Designing a minibinder against a Pyrobaculum PadR protein

Our target is the transcription regulator PadR N-terminal domain-containing protein from Pyrobaculum.

Here is the target sequence: MGPPPWAFISRRGLREVVLWLLSDRPMNGAEIIRAVEDFTWGFWRPSPGSVYPLLKQLEAEGLVSKRPDGRYELTESGRSAVKLIPWIRGPRLGAPRSIAEIIDELESWAMYITDVAITEPDRIAPYRERIRRIGELLSKI

And here is the starting minibinder: MDFYEELWERIDEITDEEFEFLKKLAFALAYELDDANMEIKNSKNPTPEMERRADMLQEMAFKTFVILNEVKRRRQ

This is the structural model for those sequences.
């Protein structure tokens, strides 16, 4: 029985894993996505739409802070939360998308691509022209 | 003291046989969790029981992977 080929976890489940992983070392969103995949031995690969909003929420809660290099690290409160929340469960999502939700998801994917460009530039290189055109399109708003 | 708390307390004493069992358990839990999440995703009105099952499976899978990864780390 091998790991399944896809990743989906609840927001609370992802929260537990992310806090646990950040207790080991600081990471940006793209590094976290890879670390979750590695932690689950390939079973789950979370989407940027799950990871980046979670990081934003954890920062708002004072549990993580973003370093100048873009990596997140646990605050003192965050380290305490790792020991206290392993059993917390997340909500379920299923509502139709609003424009606000679409913008949130777009932002999350943009942050992921930016992080990948920093840590794995060869993966982005073939798409630089398409990315540039997307930027031009959005700048007309 | 529950099953995972006991394992954590004696983590340096986990045998190779126990480690192999835990690997099988982790993957079985992960597959059951995927099925539970798929059932919720495909339902218009997921029941509280469906949600509790998924939450329980996720918790067990997480704890099992924590144990597995810590044993692996300590053996390096």
């Amino acid at each position: 029985m091998g790991p399944p080929p896809w990743a989906f976890i609840s927001r609370r489940g992802l929260r537990e894993v992310v806090l646990w992983l950040l207790s080991d070392r600081p990471m940006n969103g793209a590094e976290i996505i890879r670390a979750v995949e590695d932690f689950t031995w390939g079973f789950w690969r979370p989407s940027p739409g799950s990871v980046y909003p979670l990081l934003k929420q954890l920062e708002a809660e004072g549990l993580v802070s973003k370093r100048p290099d873009g990596r997140y690290e646990l605050t003192e409160s965050g380290r305490s939360a790792v020991k206290l929340i392993p059993w917390i469960r997340g909500p379920r999502l299923g509502a139709p998308r609003s424009i606000a939700e679409i913008i949130d998801e777009l932002e999350s994917w943009a942050m992921y691509i930016t992080d990948v460009a920093i840590t794995e530039p060869d993966r982005i290189a073939p798409y630089r022209e398409r990315i540039r055109r997307i930027g031009e399109l959005l700048s007309k708003i | 003291m529950d099953f995972y708390e006991e394992l954590w307390e004696r983590i340096d004493e986990i045998t190779d046989e126990e480690f192999e069992f835990l690997k099988k358990l982790a993957f079985a839990l992960a597959y059951e969790l995927d099925d539970a999440n798929m059932e919720i995703k495909n339902s218009k009105n997921p029941t509280p029981e469906m949600e509790r099952r998924a939450d329980m499976l996720q918790e067990m899978a997480f704890k099992t992977f924590v144990i597995l990864n810590e044993v692996k780390r300590r053996r390096q």

All structures and binding outcomes that follow are computational estimates, and none has been measured.

We begin with three mutations in the binder: valine in place of Asn37 on helix 2, and on helix 3, tyrosine in place of Phe65 and isoleucine in place of Asn69. Predicted binding is weaker. Neither design can be placed reliably on the target, so contacts cannot tell us why. The starting design remains the parent sequence, the one we build on.

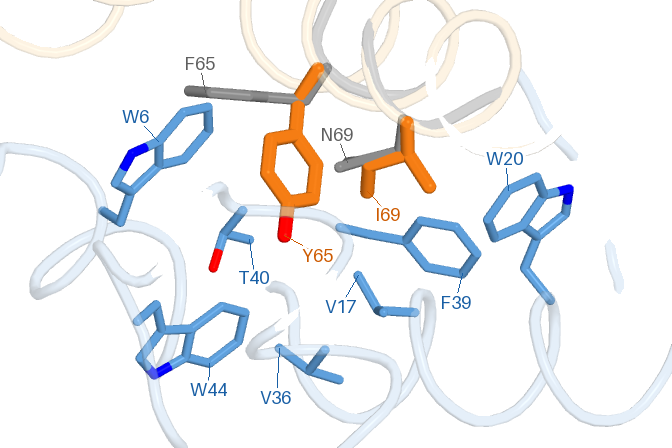
Tyrosine in place of Phe65 and isoleucine in place of Asn69 near target Trp20, Phe39 and Thr40, with old side chains gray, new ones orange and target residues blue. Here and below, any dashes link polar atoms that lie close in one sampled model; only those that persist from model to model count as bonds in the text.

Threonine in place of Phe65, on its own, is expected to hurt. A large aromatic ring gives way to a small polar group, but the binder's position stays uncertain.

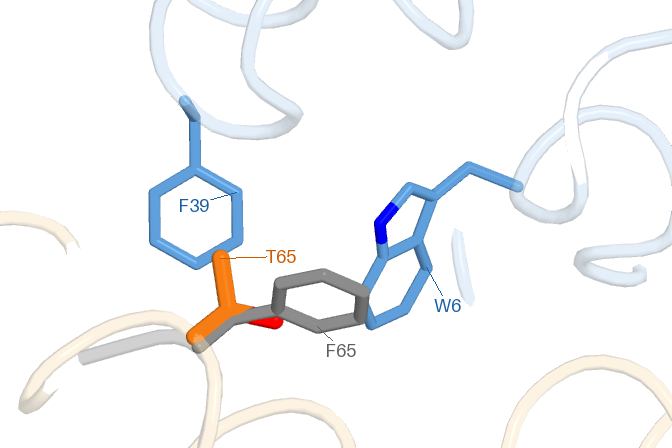
Threonine in place of Phe65, with target Trp6 and Phe39.

Now take leucine in place of Ala54, tyrosine in place of Phe65 and glutamine in place of Leu68, all on helix 3. This mutant is a poorer predicted binder. We have no dependable interface to inspect, and cannot separate the three effects.

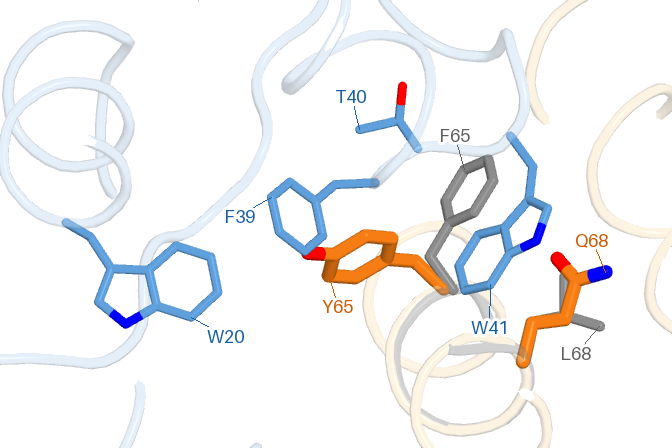
Tyrosine in place of Phe65 and glutamine in place of Leu68, with target Trp20, Phe39, Thr40 and Trp41.

On helix 2, phenylalanine in place of Ala30 with isoleucine in place of Tyr31 is predicted to impair binding. The pair effectively moves an aromatic ring back one position, and how the proteins meet remains unresolved.

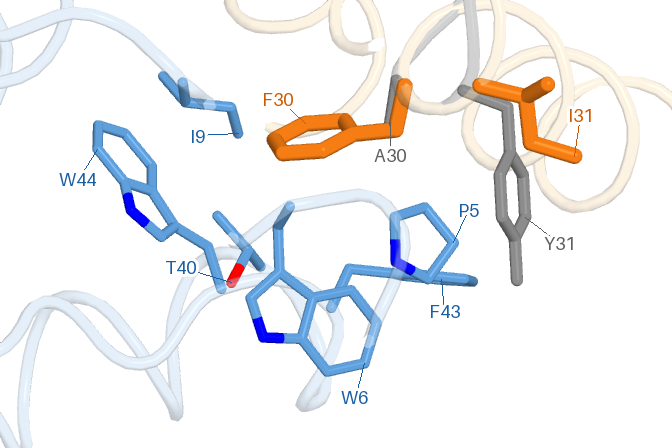
Phenylalanine in place of Ala30 and isoleucine in place of Tyr31, with target Trp6, Ile9 and Phe43.

With aspartate in place of Asn69, predicted binding is weaker. Aspartate keeps the shape but adds a charge and loses the amide's hydrogen-bond donor. Without a trustworthy placement, we cannot say which matters.

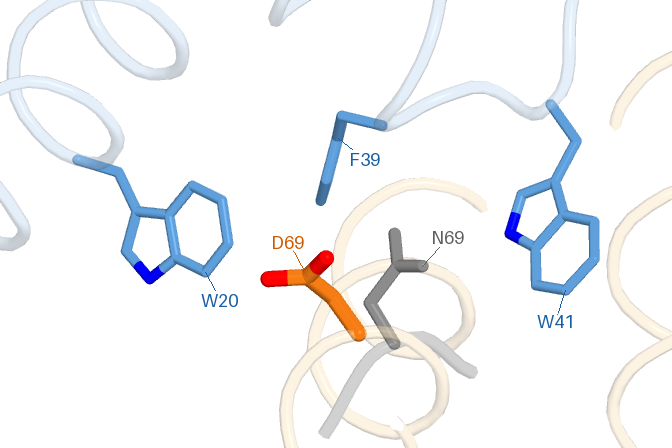
Aspartate in place of Asn69, with target Trp20, Phe39 and Trp41.

Next come tryptophan in place of Asp34 on helix 2, and proline in place of Glu51 and glycine in place of Phe65 on helix 3. Together they are expected to hurt. Proline and glycine may destabilize the helix, though there are no reliable contacts to consult.

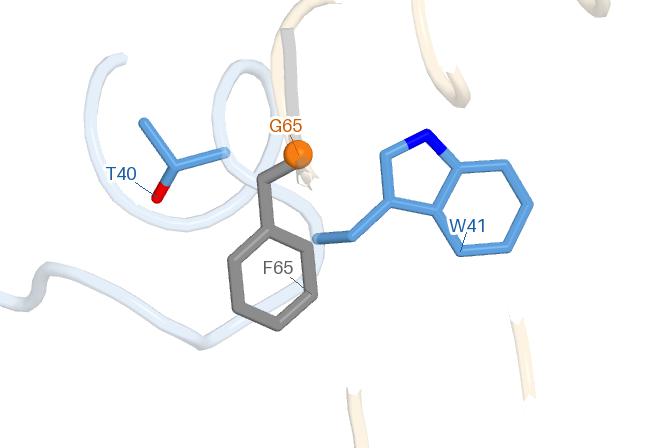
Glycine in place of Phe65, with target Thr40 and Trp41.

Tyrosine in place of Asp55, on helix 3, leaves predicted binding about the same. The model does settle the new ring against target Ile88, but that nonpolar contact brings no clear advantage, and we keep the parent sequence.

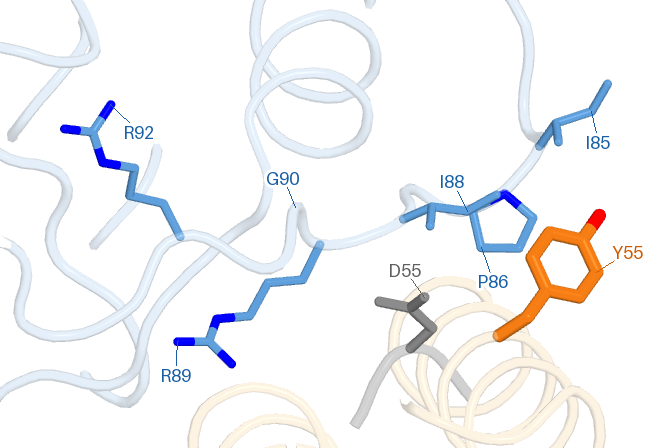
Tyrosine in place of Asp55, with target Ile85, Ile88 and Arg89.

What about tryptophan in place of Tyr31 with aspartate in place of Phe65? We get a poorer predicted binder. One aromatic grows and another becomes an acid, in a complex too uncertain to interpret.

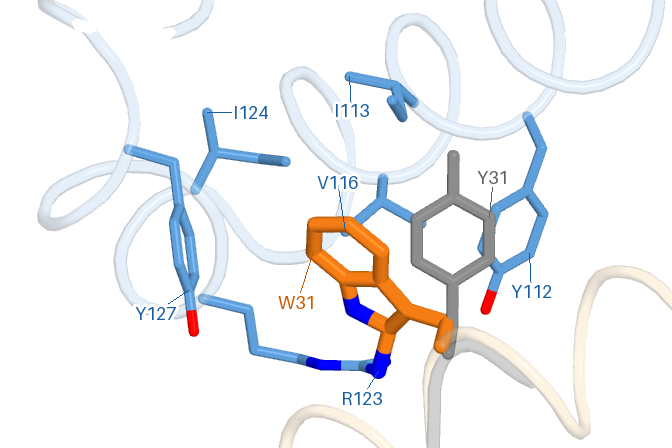
Tryptophan in place of Tyr31, with target Tyr112, Val116 and Tyr127.

Valine in place of Phe65 is predicted to impair binding. There is still no secure placement, but simply keeping this position hydrophobic appears insufficient. Our parent sequence is still the starting design.

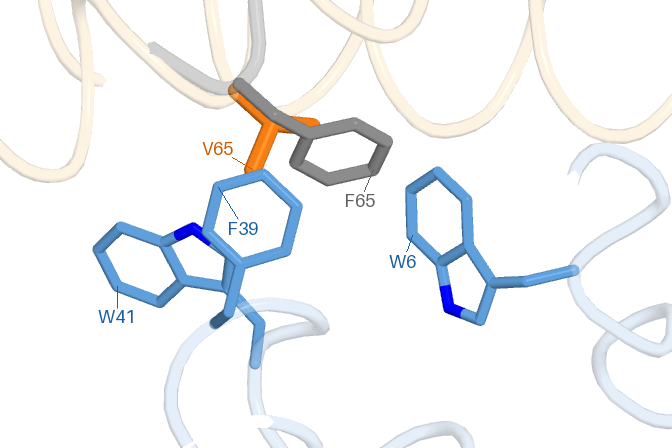
Valine in place of Phe65, with target Trp6, Phe39 and Trp41.

Now consider tyrosine in place of Asn37 on helix 2 and phenylalanine in place of Gln58 on helix 3. Predicted binding is stronger, and the binder takes up a defined position. Its Tyr37 rests against target loop residues Phe8 and Ser10, hydrogen bonding to the serine, while its Phe58 lies on Gly13 and Val17 of a target helix. Glycine has no side chain, which plausibly leaves room for a ring. We cannot credit either mutation alone, and both enter the parent sequence.

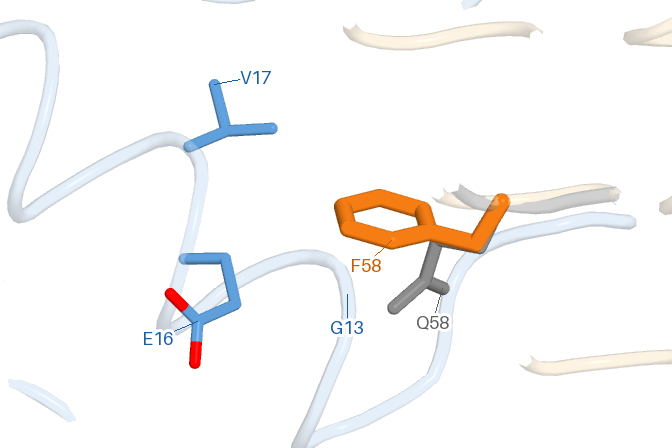
Phenylalanine in place of Gln58, with target Gly13, Glu16 and Val17.

Histidine in place of Lys41, on helix 2, makes little difference to predicted binding. The lysine had no steady partner, whereas histidine reaches target Phe8. Binder Phe27 also picks up target Phe43, but binder Glu51 loses its salt bridge to target Arg12. These changes may cancel, and the mutation is not kept.

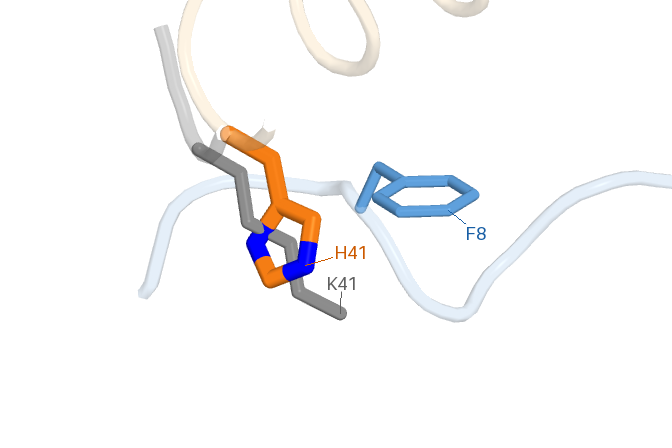
Histidine in place of Lys41, with target Phe8.

Arginine in place of Phe65 is expected to hurt badly. The phenylalanine sat against target Phe39, Thr40 and Trp41, and with arginine the binder can no longer be placed with confidence. That largely aromatic patch probably offers too little compensation for burying a charge.

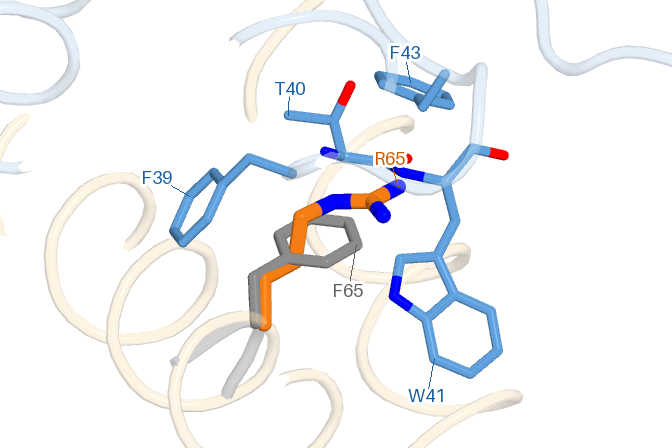
Arginine in place of Phe65, overlaid on the earlier complex, with target Phe39, Thr40, Trp41 and Phe43.

The next mutant has alanine in place of Tyr37, glutamate in place of Lys41 and, on helix 3, phenylalanine in place of Lys63. It is a poorer predicted binder. Alanine gives up the tyrosine's packing and hydrogen bond and only grazes target Arg12. Binder Glu41 finds no partner, and Phe63 loses the lysine's contact with target Trp87. The binder shifts, its Phe27 gaining target Phe43 as its Tyr4 leaves Trp87. Any of these losses could contribute.

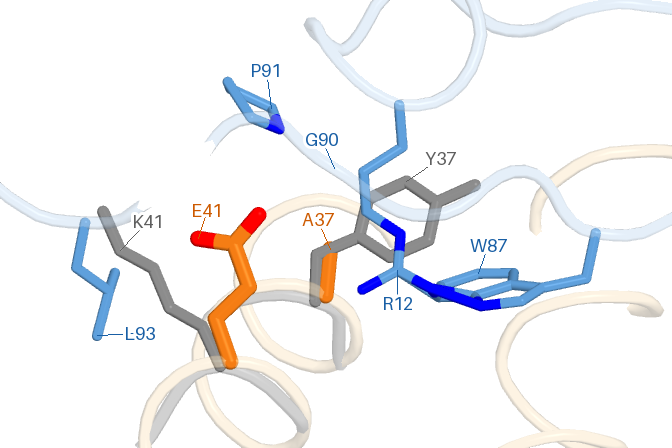
Alanine in place of Tyr37 and glutamate in place of Lys41, with target Arg12 and Trp87.

Tyrosine in place of Leu33, on helix 2, is predicted to impair binding. The ring keeps leucine's contact with target Phe8 and adds target Arg12, but the binder moves. Its Tyr4 and Glu5 come off target Trp87, and its Tyr37 loses the hydrogen bond to target Ser10. The extra bulk seems to buy a local contact at the expense of the wider fit.

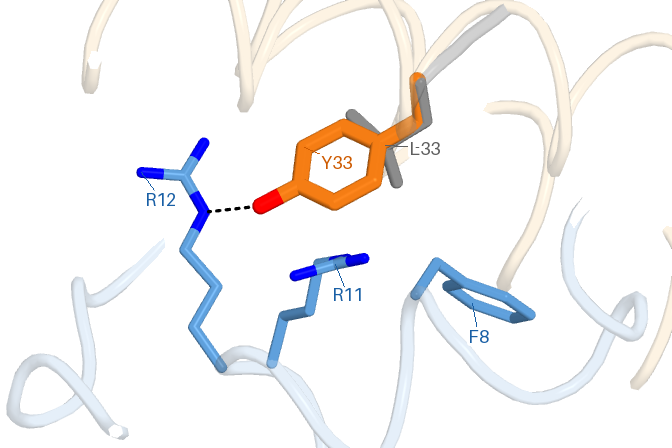
Tyrosine in place of Leu33, with target Phe8, Arg11 and Arg12.

With asparagine in place of Tyr4 on helix 1, plus lysine in place of Leu33 and glutamate in place of Asp34, predicted binding is weaker. Position 33 exchanges target Phe8 for a glancing touch on Ser10, and position 34 moves from target Ala7 to Phe8. In the shifted complex, binder Phe27 gains target Phe43, but binder positions 4, 5 and 8 all lose target Trp87, and binder Phe62 loses target Ile85. That lost packing is a likely cause.

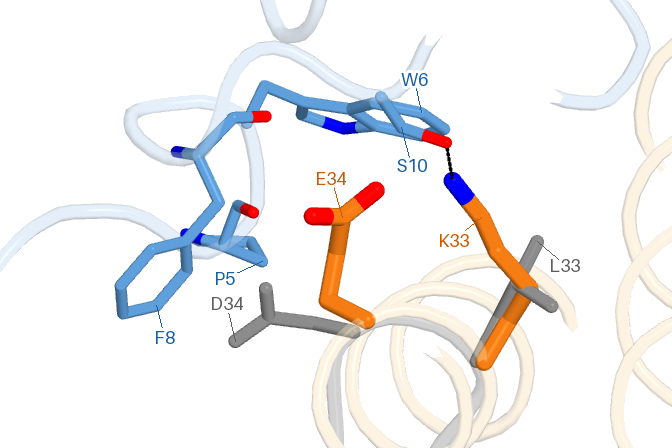
Lysine in place of Leu33 and glutamate in place of Asp34, with target Pro5, Trp6, Phe8 and Ser10.

Then we have methionine in place of Ala30, histidine in place of Lys41 and leucine in place of Phe65. This is a far better predicted binder, and it becomes the parent sequence. Alanine touched target Phe8 and Phe43, while the longer methionine lies against Thr40 and Phe43. Leucine keeps target Phe39 and Thr40 but releases Trp41. Again binder Phe27 gains target Phe43, and binder Glu51 loses its salt bridge. The histidine has no lasting contact and was neutral alone, so a better hydrophobic fit around target Thr40 seems likely, though we cannot divide the credit.

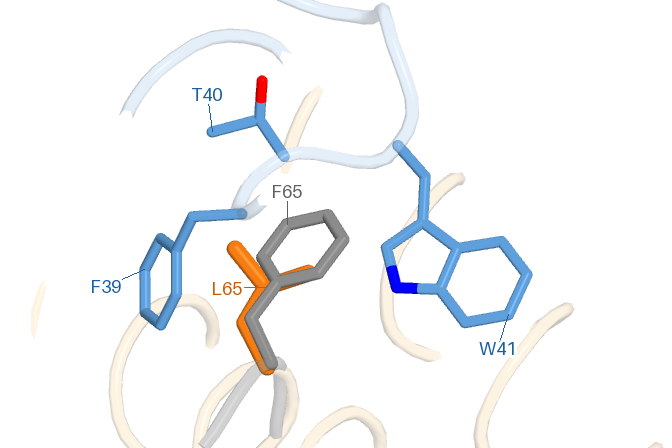
Leucine in place of Phe65, with target Phe39, Thr40 and Trp41.

Leucine in place of Met30 together with leucine in place of Tyr37 is predicted to impair binding severely. Position 30 keeps target Phe43 but loses Thr40. Position 37 meets target Phe8 and Ile9 but has no hydroxyl for Ser10. The binder shifts, bringing its Met38 onto target Phe8. Reach and hydrogen bonding may both matter here, beyond simple hydrophobicity.

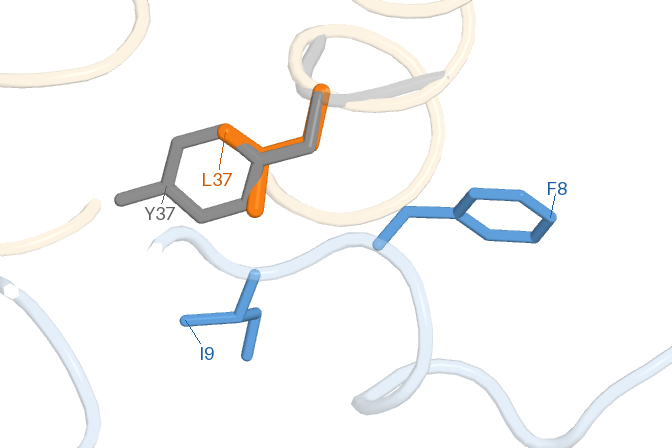
Leucine in place of Tyr37, with target Phe8 and Ile9.

Serine in place of Asp34 is expected to help, and we keep it. The aspartate only brushed target Pro5, Trp6, Ala7, Phe8 and Phe43. Serine makes no persistent contact, while binder Glu59 now meets target Leu84. A small, uncharged residue may sit more comfortably beside this nonpolar stretch, consistent with the poorer mutants that included glutamate or tryptophan here.

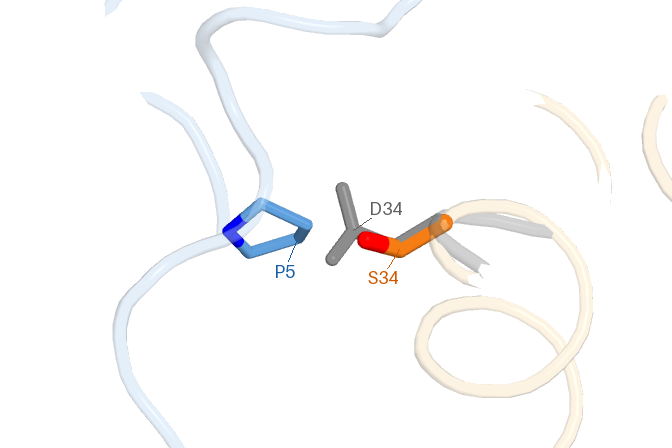
Serine in place of Asp34, with target Pro5.

That gives us the best design, a far better predicted binder than the start, with a confidently modelled interface. It carries Met30, Ser34, Tyr37, His41, Phe58 and Leu65.

Here is its sequence: MDFYEELWERIDEITDEEFEFLKKLAFALMYELSDAYMEIHNSKNPTPEMERRADMLFEMAFKTLVILNEVKRRRQ

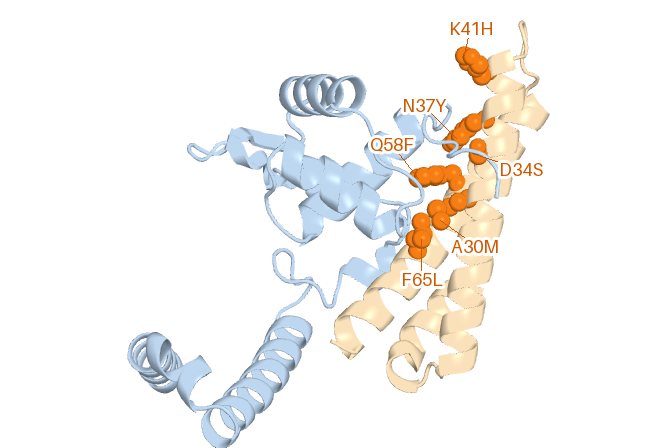
The whole final complex, with the target pale blue, the binder pale orange and side chains that differ from the start as orange spheres.

So what does this target want from a binder? The predictions favor a broad aromatic and aliphatic face. On binder helix 3, that means rings at Phe58 and Phe62 around target Val17 and Leu84, with Leu65 and Val66 against target Phe39. On helix 2, it means flexible Met30 reaching target Thr40, aromatic Phe27 and Tyr31 on target Phe43, and Tyr37 offering both ring and hydroxyl to the target's Phe8 to Ser10 loop. Binder Tyr4, Glu5 and Trp8 cover target Trp87, while binder Phe19, Lys23, Phe27, Leu68 and Lys72 surround target Trp41.

A few polar contacts complete the modelled fit. Binder Asp55 forms a salt bridge with target Arg12, and binder Asn69 hydrogen bonds to target Trp41 and the backbone of Phe39, which may be why its amide is preferred to an acid.

The predictions also favor a small neutral residue at binder position 34. They argue against a charged or undersized side chain at 65, a bulky ring at 33, and combinations that strip away Tyr4 or Tyr37.